The target was the ATP-dependent Clp protease adapter protein ClpS from Cyanophyceae.

Target sequence: MSVETIEKRSTTRKHAPRYRVLLHNDDYNAMEYVVQTLITTVPRLSQPQAVSIMMEAHTNGFALVITCAQEHAEFYSETLKTHGLSSTIEPEE

Starting nanobody, numbered sequentially rather than by an antibody scheme: QVQLVESGGGLVQPGGSLRLSCAASGFTFSRALMNWVRQPPGKGLEWVSDISPSGKSTTYADSVEGRFTIIRDNDKKMVYLQMTSLKTEDTAVYYCARGASRYFLWLFGEYPLYEGQGTQVTVSS

This is the structural model for those sequences.
């Protein structure tokens, strides 16, 4: 059996730095729009997760959307911003 | 004009394997996050997997993680889905799709979803 030559490729198995994608509260977008935008931007999220994220951002000023590899985080955050939402990323540590 | 052409589907028994291909044109492929989505018979669309523009990062739906592998070749403008350990529940039309800004309208059904025709995968005894 071939060991997935993961060390040679190191794209999916290497411990890359992770980033948090944050959603910040906004007063302009309908809650339903925020939920739908989250689901379509980050398809791994379920609808209940997106609702929870939206509610947390509204009550606490921000919420964690997902923690993921940098390139995914950049794409997700830029996509959220392109759709009129407020988002930033930060390193997990 | 954007085109996505899926191929490689077919009839396979449970436990079998298939490799799907998606040929892309009409956009800057190397800058796009690419997805596989599927539509089981009589059901709505289900997201399967995505791959970052560089190919360095991939994610999967829980139902396929460990069995499916998404791969891209930016030089050839191709996305692949290597499927193994196929189950009857994997029966669906499979589509490749560009990153998230199109998904909102396509996934929730208000406009035609499909930039391509899709490729049928049937897993049956």
């Amino acid at each position: 059996m071939s060991v997935e030559t993961i060390e040679k490729r190191s794209t999916t198995r290497k411990h890359a730095p992770r980033y948090r994608v944050l959603l910040h509260n906004d007063d302009y977008n309908a809650m339903e729009y925020v939920v739908q935008t989250l689901i379509t931007t980050v398809p791994r999220l379920s609808q209940p997760q997106a609702v929870s994220i939206m509610m947390e951002a509204h009550t606490n000023g921000f919420a964690l959307v997902i923690t993921c590899a940098q390139e995914h985080a950049e794409f997700y955050s830029e996509t959220l911003k392109t759709h009129g939402l407020s988002s930033t990323i930060e390193p997990e540590e | 004009q954007v085109q996505l052409v899926e191929s490689g589907g077919g009839l396979v028994q449970p436990g079998g394997s298939l490799r799907l291909s998606c040929a892309a044109s009409g956009f800057t492929f190397s800058r796009a996050l690419m997805n596989w989505v599927r539509q089981p018979p009589g059901k709505g669309l289900e997201w399967v997997s995505d791959i970052s523009p560089s190919g360095k990062s991939t994610t999967y739906a829980d139902s396929v993680e460990g069995r499916f592998t998404i791969i891209r070749d930016n030089d050839k403008k191709m996305v692949y889905l290597q499927m193994t350990s196929l189950k009857t529940e994997d029966t669906a039309v499979y589509y490749c799709a560009r990153g998230a800004s199109r998904y909102f309208l396509w996934l929730f059904g208000e406009y035609p979803l499909y930039e391509g025709q899709g490729t049928q995968v049937t897993v049956s005894s």

All structures and binding effects described here were predicted by computer, and none was measured in a laboratory.

## Round 1: position 52

Changing serine 52 to lysine, in the binder's CDR2 loop, was predicted to weaken binding. The serine had hydrogen-bonded to Glu71, on a ClpS helix, and rested against it. Lysine might seem a natural partner for glutamate, but the variant could not be placed reliably, perhaps because the long side chain lacked room. The starting design remained the incumbent.

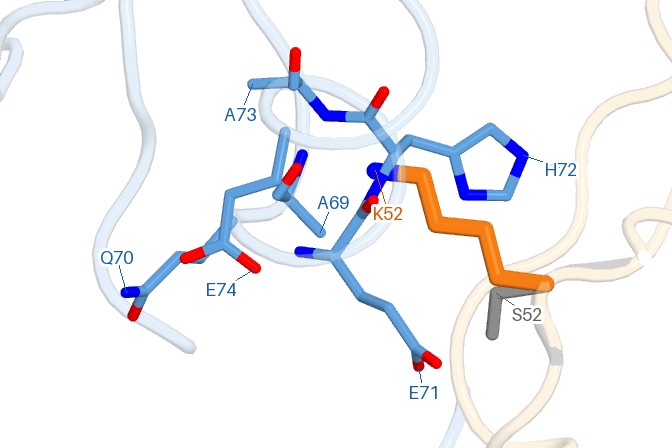
Serine 52 to lysine, overlaid on the incumbent's pose near ClpS Glu71 and His72, with the old side chain gray, the new one orange and target residues blue. Throughout, dashed lines are the polar contacts of just the one model drawn; some don't hold up in repeat predictions, and the text doesn't count them.

## Round 2: positions 50, 57 and 103

Aspartate 50 to proline, serine 57 to tryptophan and tyrosine 103 to phenylalanine were together expected to hurt, and were dropped. In CDR2, Asp50 had hydrogen-bonded to ClpS His72 and Tyr76, and Ser57 to His72, while Tyr103 in CDR3 only grazed ClpS Thr40. No convincing complex emerged. Proline cannot reproduce aspartate's side-chain hydrogen bonds, though any of the edits could have contributed.

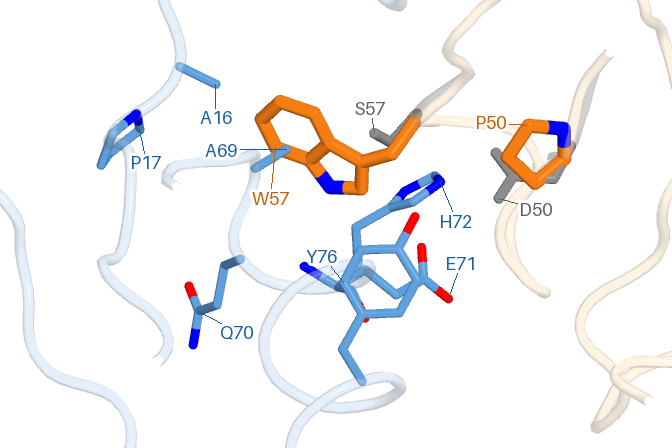
Serine 57 to tryptophan and aspartate 50 to proline, overlaid near ClpS Glu71, His72 and Tyr76.

## Round 3: position 57

Serine 57 to isoleucine was computed to be unfavorable and was not kept. The serine had lain against ClpS His72 and hydrogen-bonded to it, whereas the variant's position was uncertain. Losing the hydroxyl, adding branched bulk, or both could explain this.

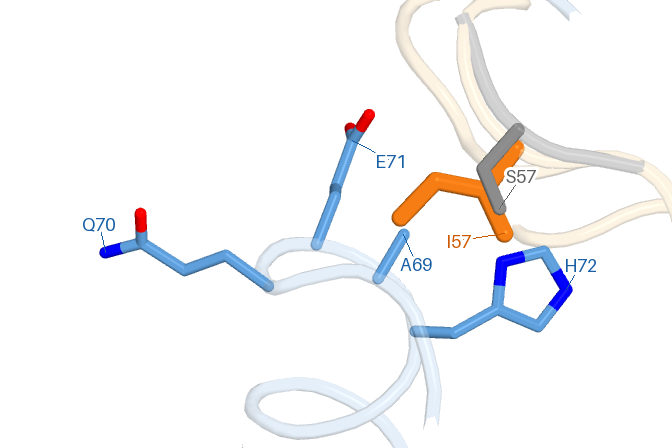
Serine 57 to isoleucine, overlaid beside ClpS Glu71 and His72.

## Round 4: positions 101, 103 and 108

Serine 101 to histidine, tyrosine 103 to threonine and phenylalanine 108 to tryptophan, all in CDR3, left predicted binding about the same, so the incumbent stayed. His101 picked up a glancing contact with ClpS Thr40, while position 103 lost its own. Phe108 had leaned on ClpS Ile39 and Thr40, and the larger tryptophan settled against Val35 and Gln36 instead. Elsewhere, binder Tyr60 lost its backbone hydrogen bond to ClpS Arg44. These changes may have been individually minor or may have offset one another.

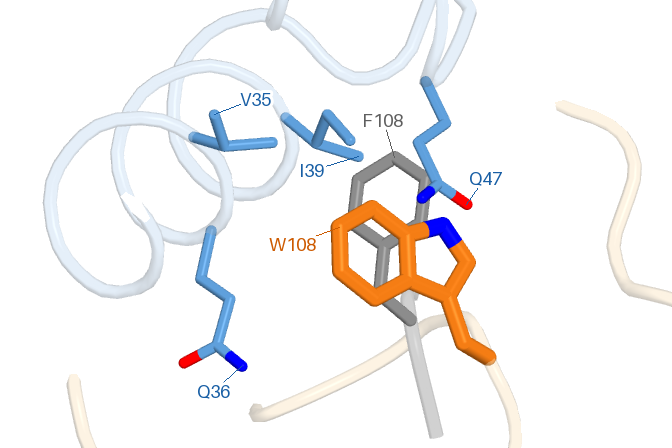
Phenylalanine 108 to tryptophan near ClpS Val35, Gln36 and Ile39, with the old binder laid onto the new pose.

## Round 5: position 110

Glutamate 110 to leucine was predicted to weaken binding and was discarded. This CDR3 glutamate had no consistent contact with ClpS, and the variant gave no dependable structure of the complex, so the contacts did not explain the result.

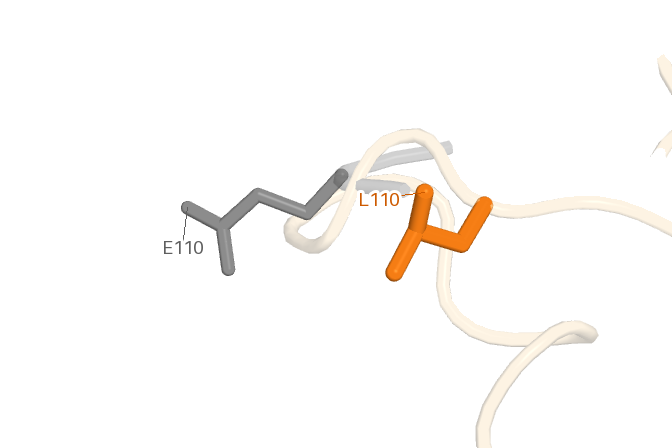
Glutamate 110 to leucine on the incumbent's pose, with no ClpS residue close enough to draw.

## Round 6: position 101

Changing serine 101 to glutamine was expected to hurt, and the incumbent held. The serine had made no lasting contact with ClpS, yet the variant could not be positioned with confidence. The cause was unclear.

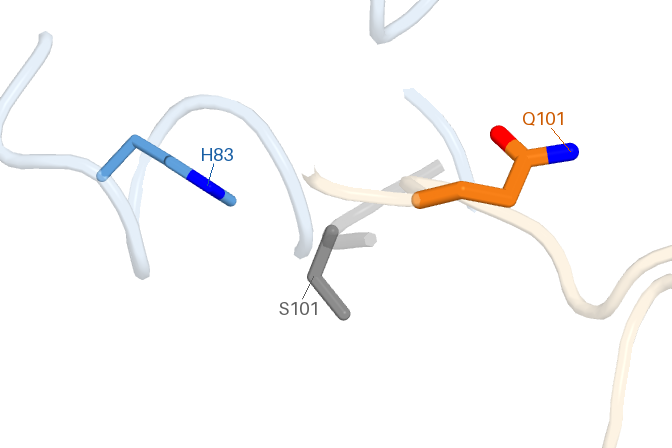
Serine 101 to glutamine, overlaid near ClpS His83.

## Round 7: position 54

Serine 54 to arginine was predicted to strengthen binding, and the variant became the incumbent. This CDR2 serine had engaged ClpS Glu71 through backbone and side-chain hydrogen bonds. Arginine kept the backbone bond, lay along the glutamate and formed a salt bridge with it, so its reach and positive charge plausibly suited this acidic spot. The binder also shifted: its Lys56 gained a backbone hydrogen bond and close contact with Glu71, while its Tyr60 lost the backbone bond to ClpS Arg44.

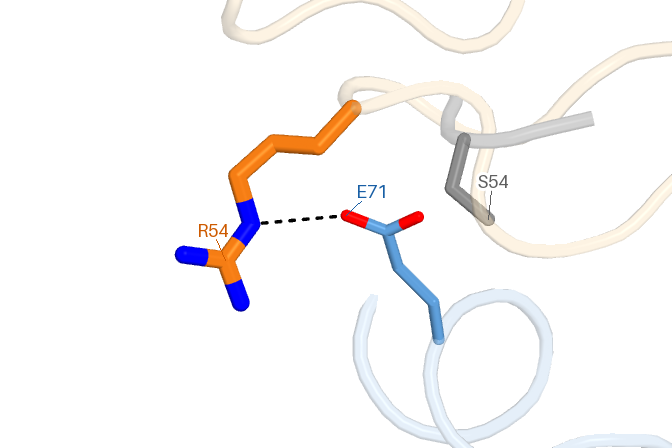
Serine 54 to arginine beside ClpS Glu71.

## Round 8: positions 54 and 57

Arginine 54 to asparagine with serine 57 to tyrosine was computed to be strongly unfavorable, and neither was kept. No reliable binding arrangement was found. Neutral asparagine could not keep the salt bridge to ClpS Glu71, and tyrosine put a large ring where serine had hydrogen-bonded to ClpS His72. This round could not separate those effects.

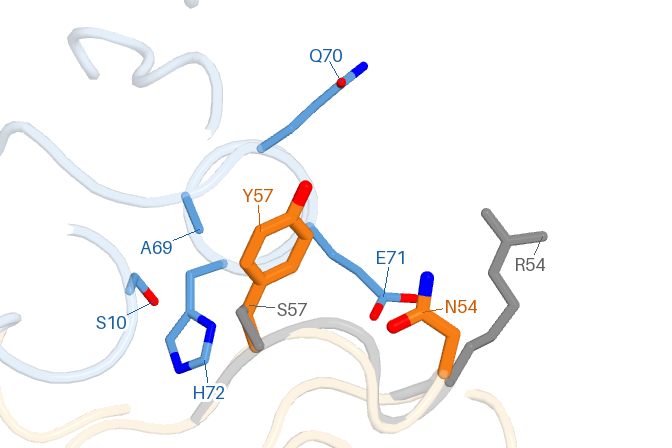
Serine 57 to tyrosine and arginine 54 to asparagine, overlaid near ClpS Glu71 and His72.

## Round 9: positions 50, 105 and 106

Together, aspartate 50 to glutamine, leucine 105 to methionine and tryptophan 106 to glutamine were expected to hurt badly, leaving the incumbent in place. Binder Asp50 had hydrogen-bonded to ClpS His72, Leu105 had rested on ClpS Thr40, and Trp106 had no regular partner. The variant's placement was unresolved. Disturbing the His72 bond was a plausible but unisolated cause.

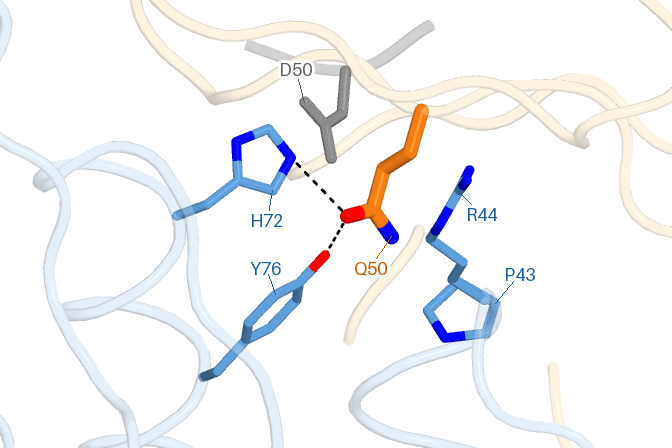
Aspartate 50 to glutamine near ClpS Arg44, His72 and Tyr76.

## Round 10: position 50

On its own, aspartate 50 to serine was predicted to weaken binding greatly, and it was rejected. Without the carboxylate that had hydrogen-bonded to ClpS His72, no trustworthy complex was obtained. Serine is polar too, so the site seemed to need aspartate's reach, its charge, or both.

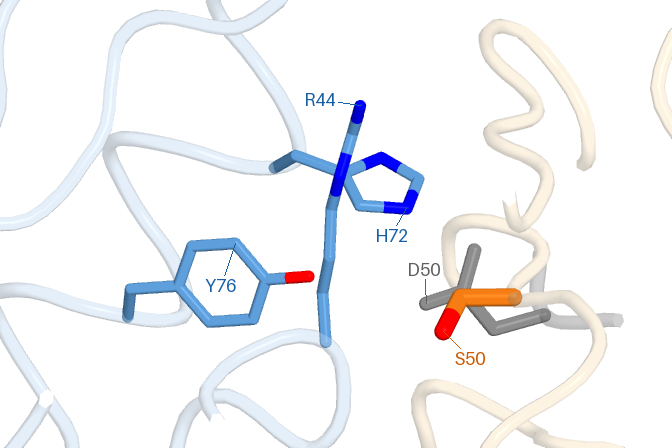
Aspartate 50 to serine near ClpS Arg44, His72 and Tyr76.

## Round 11: positions 33, 50 and 56

Leucine 33 to threonine, aspartate 50 to asparagine and lysine 56 to valine were computed to be highly unfavorable as a set, and were dropped. Leu33, in CDR1, had nestled against ClpS His72, Phe75 and Tyr76, while binder Asp50 bonded to His72 and binder Lys56 to Glu71. The variant had no well-defined placement. A smaller hydrophobic surface at 33, lost charge at 50 or altered loop geometry at 56 could each have mattered.

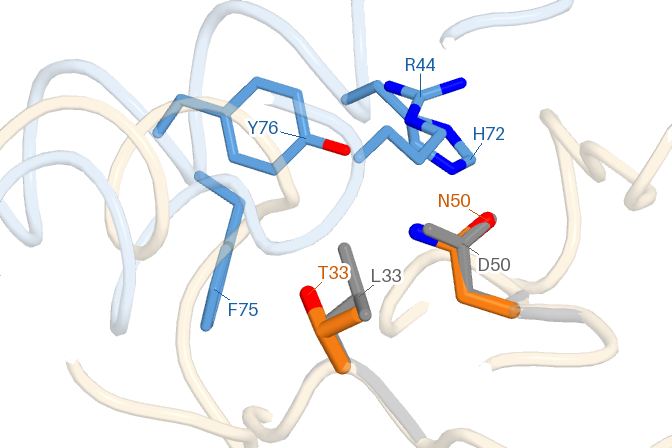
Leucine 33 to threonine and aspartate 50 to asparagine, overlaid near ClpS His72, Phe75 and Tyr76.

## Round 12: position 52

Serine 52 to glycine was expected to hurt and was not adopted. Serine had hydrogen-bonded to ClpS Glu71 and fitted against both Glu71 and His72, whereas glycine only brushed them. Binder Ser57 gained backbone and side-chain hydrogen bonds to Glu71, apparently without making up the loss. Taken with the lysine result, this suggested that position 52 needed a small side chain able to hydrogen-bond.

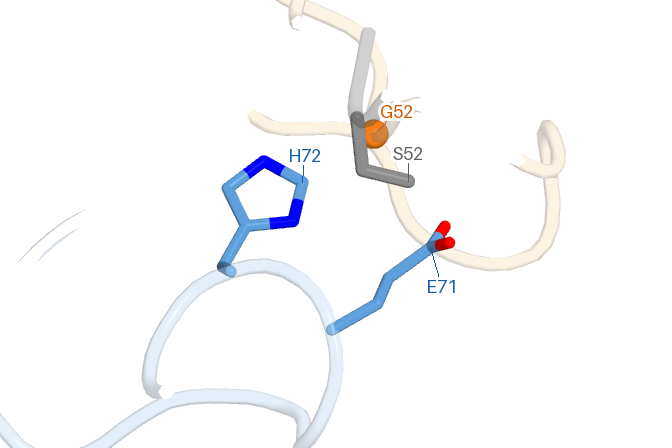
Serine 52 to glycine beside ClpS Glu71 and His72.

## Round 13: positions 33 and 52

Pairing leucine 33 to isoleucine with serine 52 to tyrosine was predicted to weaken binding sharply, so the incumbent stood. The complex could not be modelled convincingly. Tyrosine may have been too large for serine's place against ClpS Glu71 and His72, and isoleucine's different branching may have fitted poorly against the rings of ClpS His72, Phe75 and Tyr76.

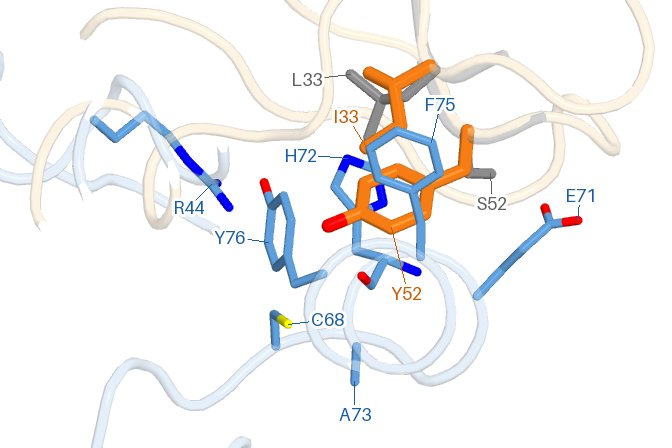
Serine 52 to tyrosine and leucine 33 to isoleucine, overlaid near ClpS Glu71, His72, Phe75 and Tyr76.

## Round 14: position 57

Serine 57 to tyrosine alone was computed to be very unfavorable and was set aside. It replaced a hydrogen-bond partner of ClpS His72 and left the binder's position uncertain, so it could have sufficed for the loss in round 8. Tyrosine also has a hydroxyl, but much farther from the backbone. As with isoleucine and tryptophan, size was a likely problem.

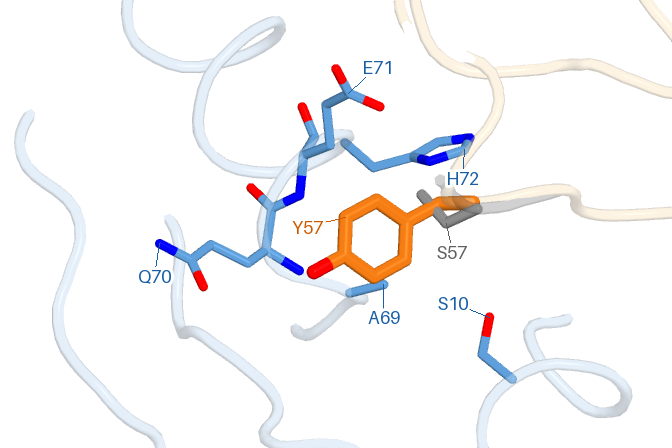
Serine 57 to tyrosine, overlaid near ClpS Ala69, Glu71 and His72.

## Round 15: positions 59 and 105

Threonine 59 to isoleucine with leucine 105 to tyrosine was predicted to strengthen binding greatly, and both entered the incumbent. On the strand leaving the CDR2 loop, Ile59 kept threonine's contacts with ClpS Arg44 and His72 and also reached Tyr76. Tyr105 gave up leucine's contact with ClpS Thr40 and found no steady replacement.

The binder shifted, restoring its Tyr60 backbone hydrogen bond and Asp62 salt bridge to ClpS Arg44. Binder Leu33, Lys56 and Phe104 lost packing against ClpS His72, Glu71 and Pro43, respectively. Better hydrophobic packing at 59 was a plausible source of the gain, but neither edit was tested alone.

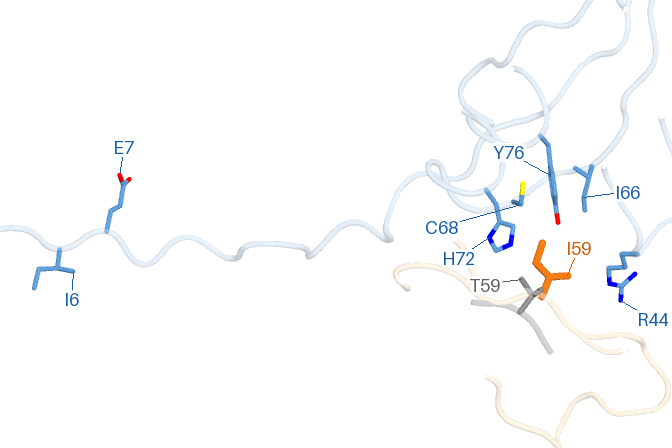
Threonine 59 to isoleucine among ClpS Arg44, His72 and Tyr76.

## Round 16: positions 58, 100 and 102

Threonine 58 to alanine, alanine 100 to serine and arginine 102 to glycine were jointly expected to help, and all were carried forward. Position 58 still only grazed ClpS His72, and position 102 still had no steady partner. Ser100 kept faint contacts with ClpS Thr40, Thr79 and His83 while exchanging Phe75 for Thr41. Such small differences did not explain the gain.

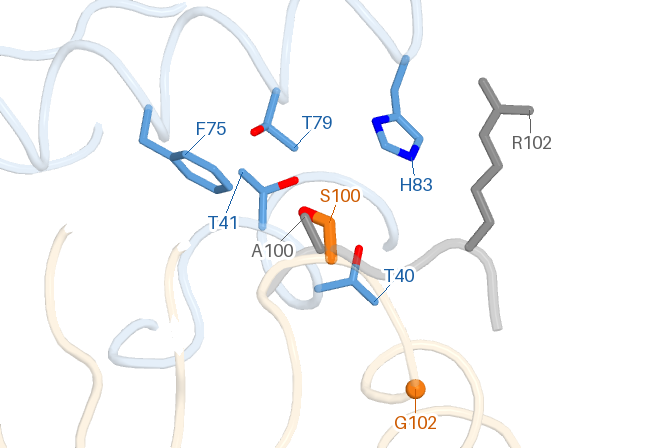
Alanine 100 to serine and arginine 102 to glycine, with ClpS Thr40, Thr41, Phe75, Thr79 and His83.

## Round 17: positions 52 and 57

Serine 52 to lysine plus serine 57 to glutamine was predicted to weaken binding severely, and the incumbent was retained. The serines had hydrogen-bonded to ClpS Glu71 and His72, respectively, and no credible complex was found without them. Both replacements can form hydrogen bonds, which again pointed to length as the likely obstacle.

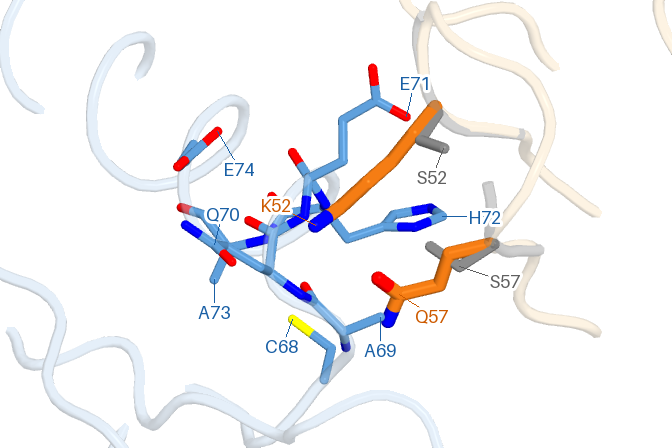
Serine 52 to lysine and serine 57 to glutamine, overlaid near ClpS Glu71 and His72.

## Round 18: positions 33 and 59

Leucine 33 to histidine with isoleucine 59 to threonine was computed to be strongly unfavorable, and neither was kept. Leu33 had rested on ClpS Phe75, and Ile59 on ClpS Arg44, His72 and Tyr76. The variant could not be placed reliably. Both edits made packing residues more polar, which may have suited this aromatic patch poorly, though their separate costs were unknown.

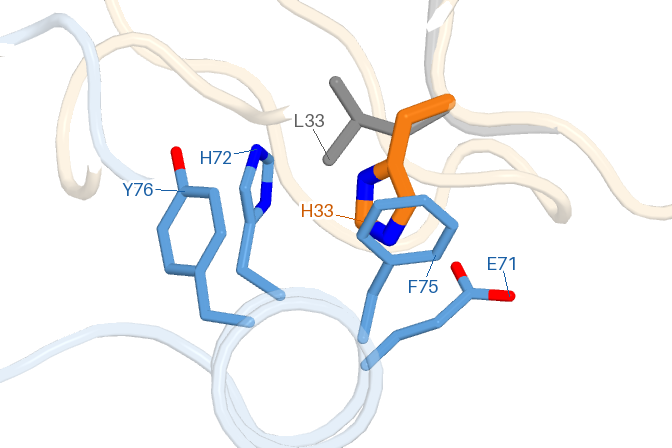
Leucine 33 to histidine, overlaid near ClpS His72, Phe75 and Tyr76.

## What ClpS wanted from a binder

The best design was the incumbent from round 16, predicted to bind far better than the start. It carried serine 54 to arginine, threonine 58 to alanine, threonine 59 to isoleucine, alanine 100 to serine, arginine 102 to glycine and leucine 105 to tyrosine.

Final sequence: QVQLVESGGGLVQPGGSLRLSCAASGFTFSRALMNWVRQPPGKGLEWVSDISPRGKSAIYADSVEGRFTIIRDNDKKMVYLQMTSLKTEDTAVYYCARGSSGYFYWLFGEYPLYEGQGTQVTVSS

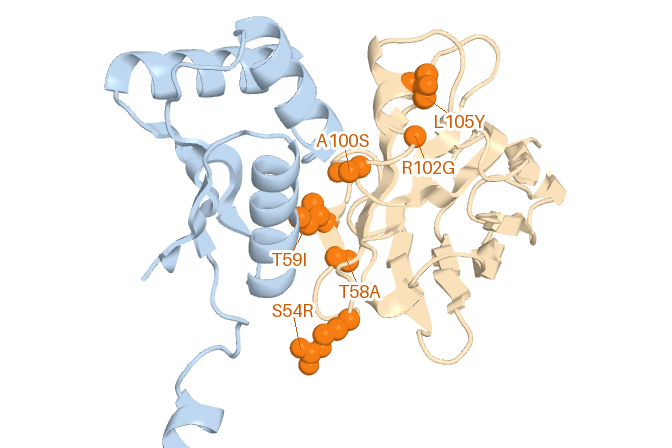
The final complex, with ClpS pale blue, the binder pale orange and side chains that differ from the start as orange spheres.

The predictions favored a close polar fit between CDR2 and the ClpS helix bearing Glu71, His72, Phe75 and Tyr76. On the binder, that meant aspartate at 50 to hydrogen-bond with His72 and Tyr76, and serines at 52 and 57 for Glu71 and His72. Arginine was preferred at 54, although the final model retained only its packing and backbone bond to Glu71, without the salt bridge.

Around this core, the favored design placed hydrophobic Leu33 and Ile59 against the helix's aromatic rings. Binder Trp47 and acidic Asp62, neither of them varied, met the ClpS loop at Arg44. Phe104, Leu107 and Phe108 of CDR3 covered ClpS Gln36, Ile39 and Thr40, where tryptophan at 108 appeared tolerable in combination with other edits.

The predictions argued against replacing Asp50, enlarging either serine or removing the side chain at 52. Less certainly, they disfavored polar residues at 33 and 59. They also gave reason for care at CDR3 positions with no steady target contact, since glutamine at 101 and leucine at 110 were each expected to hurt.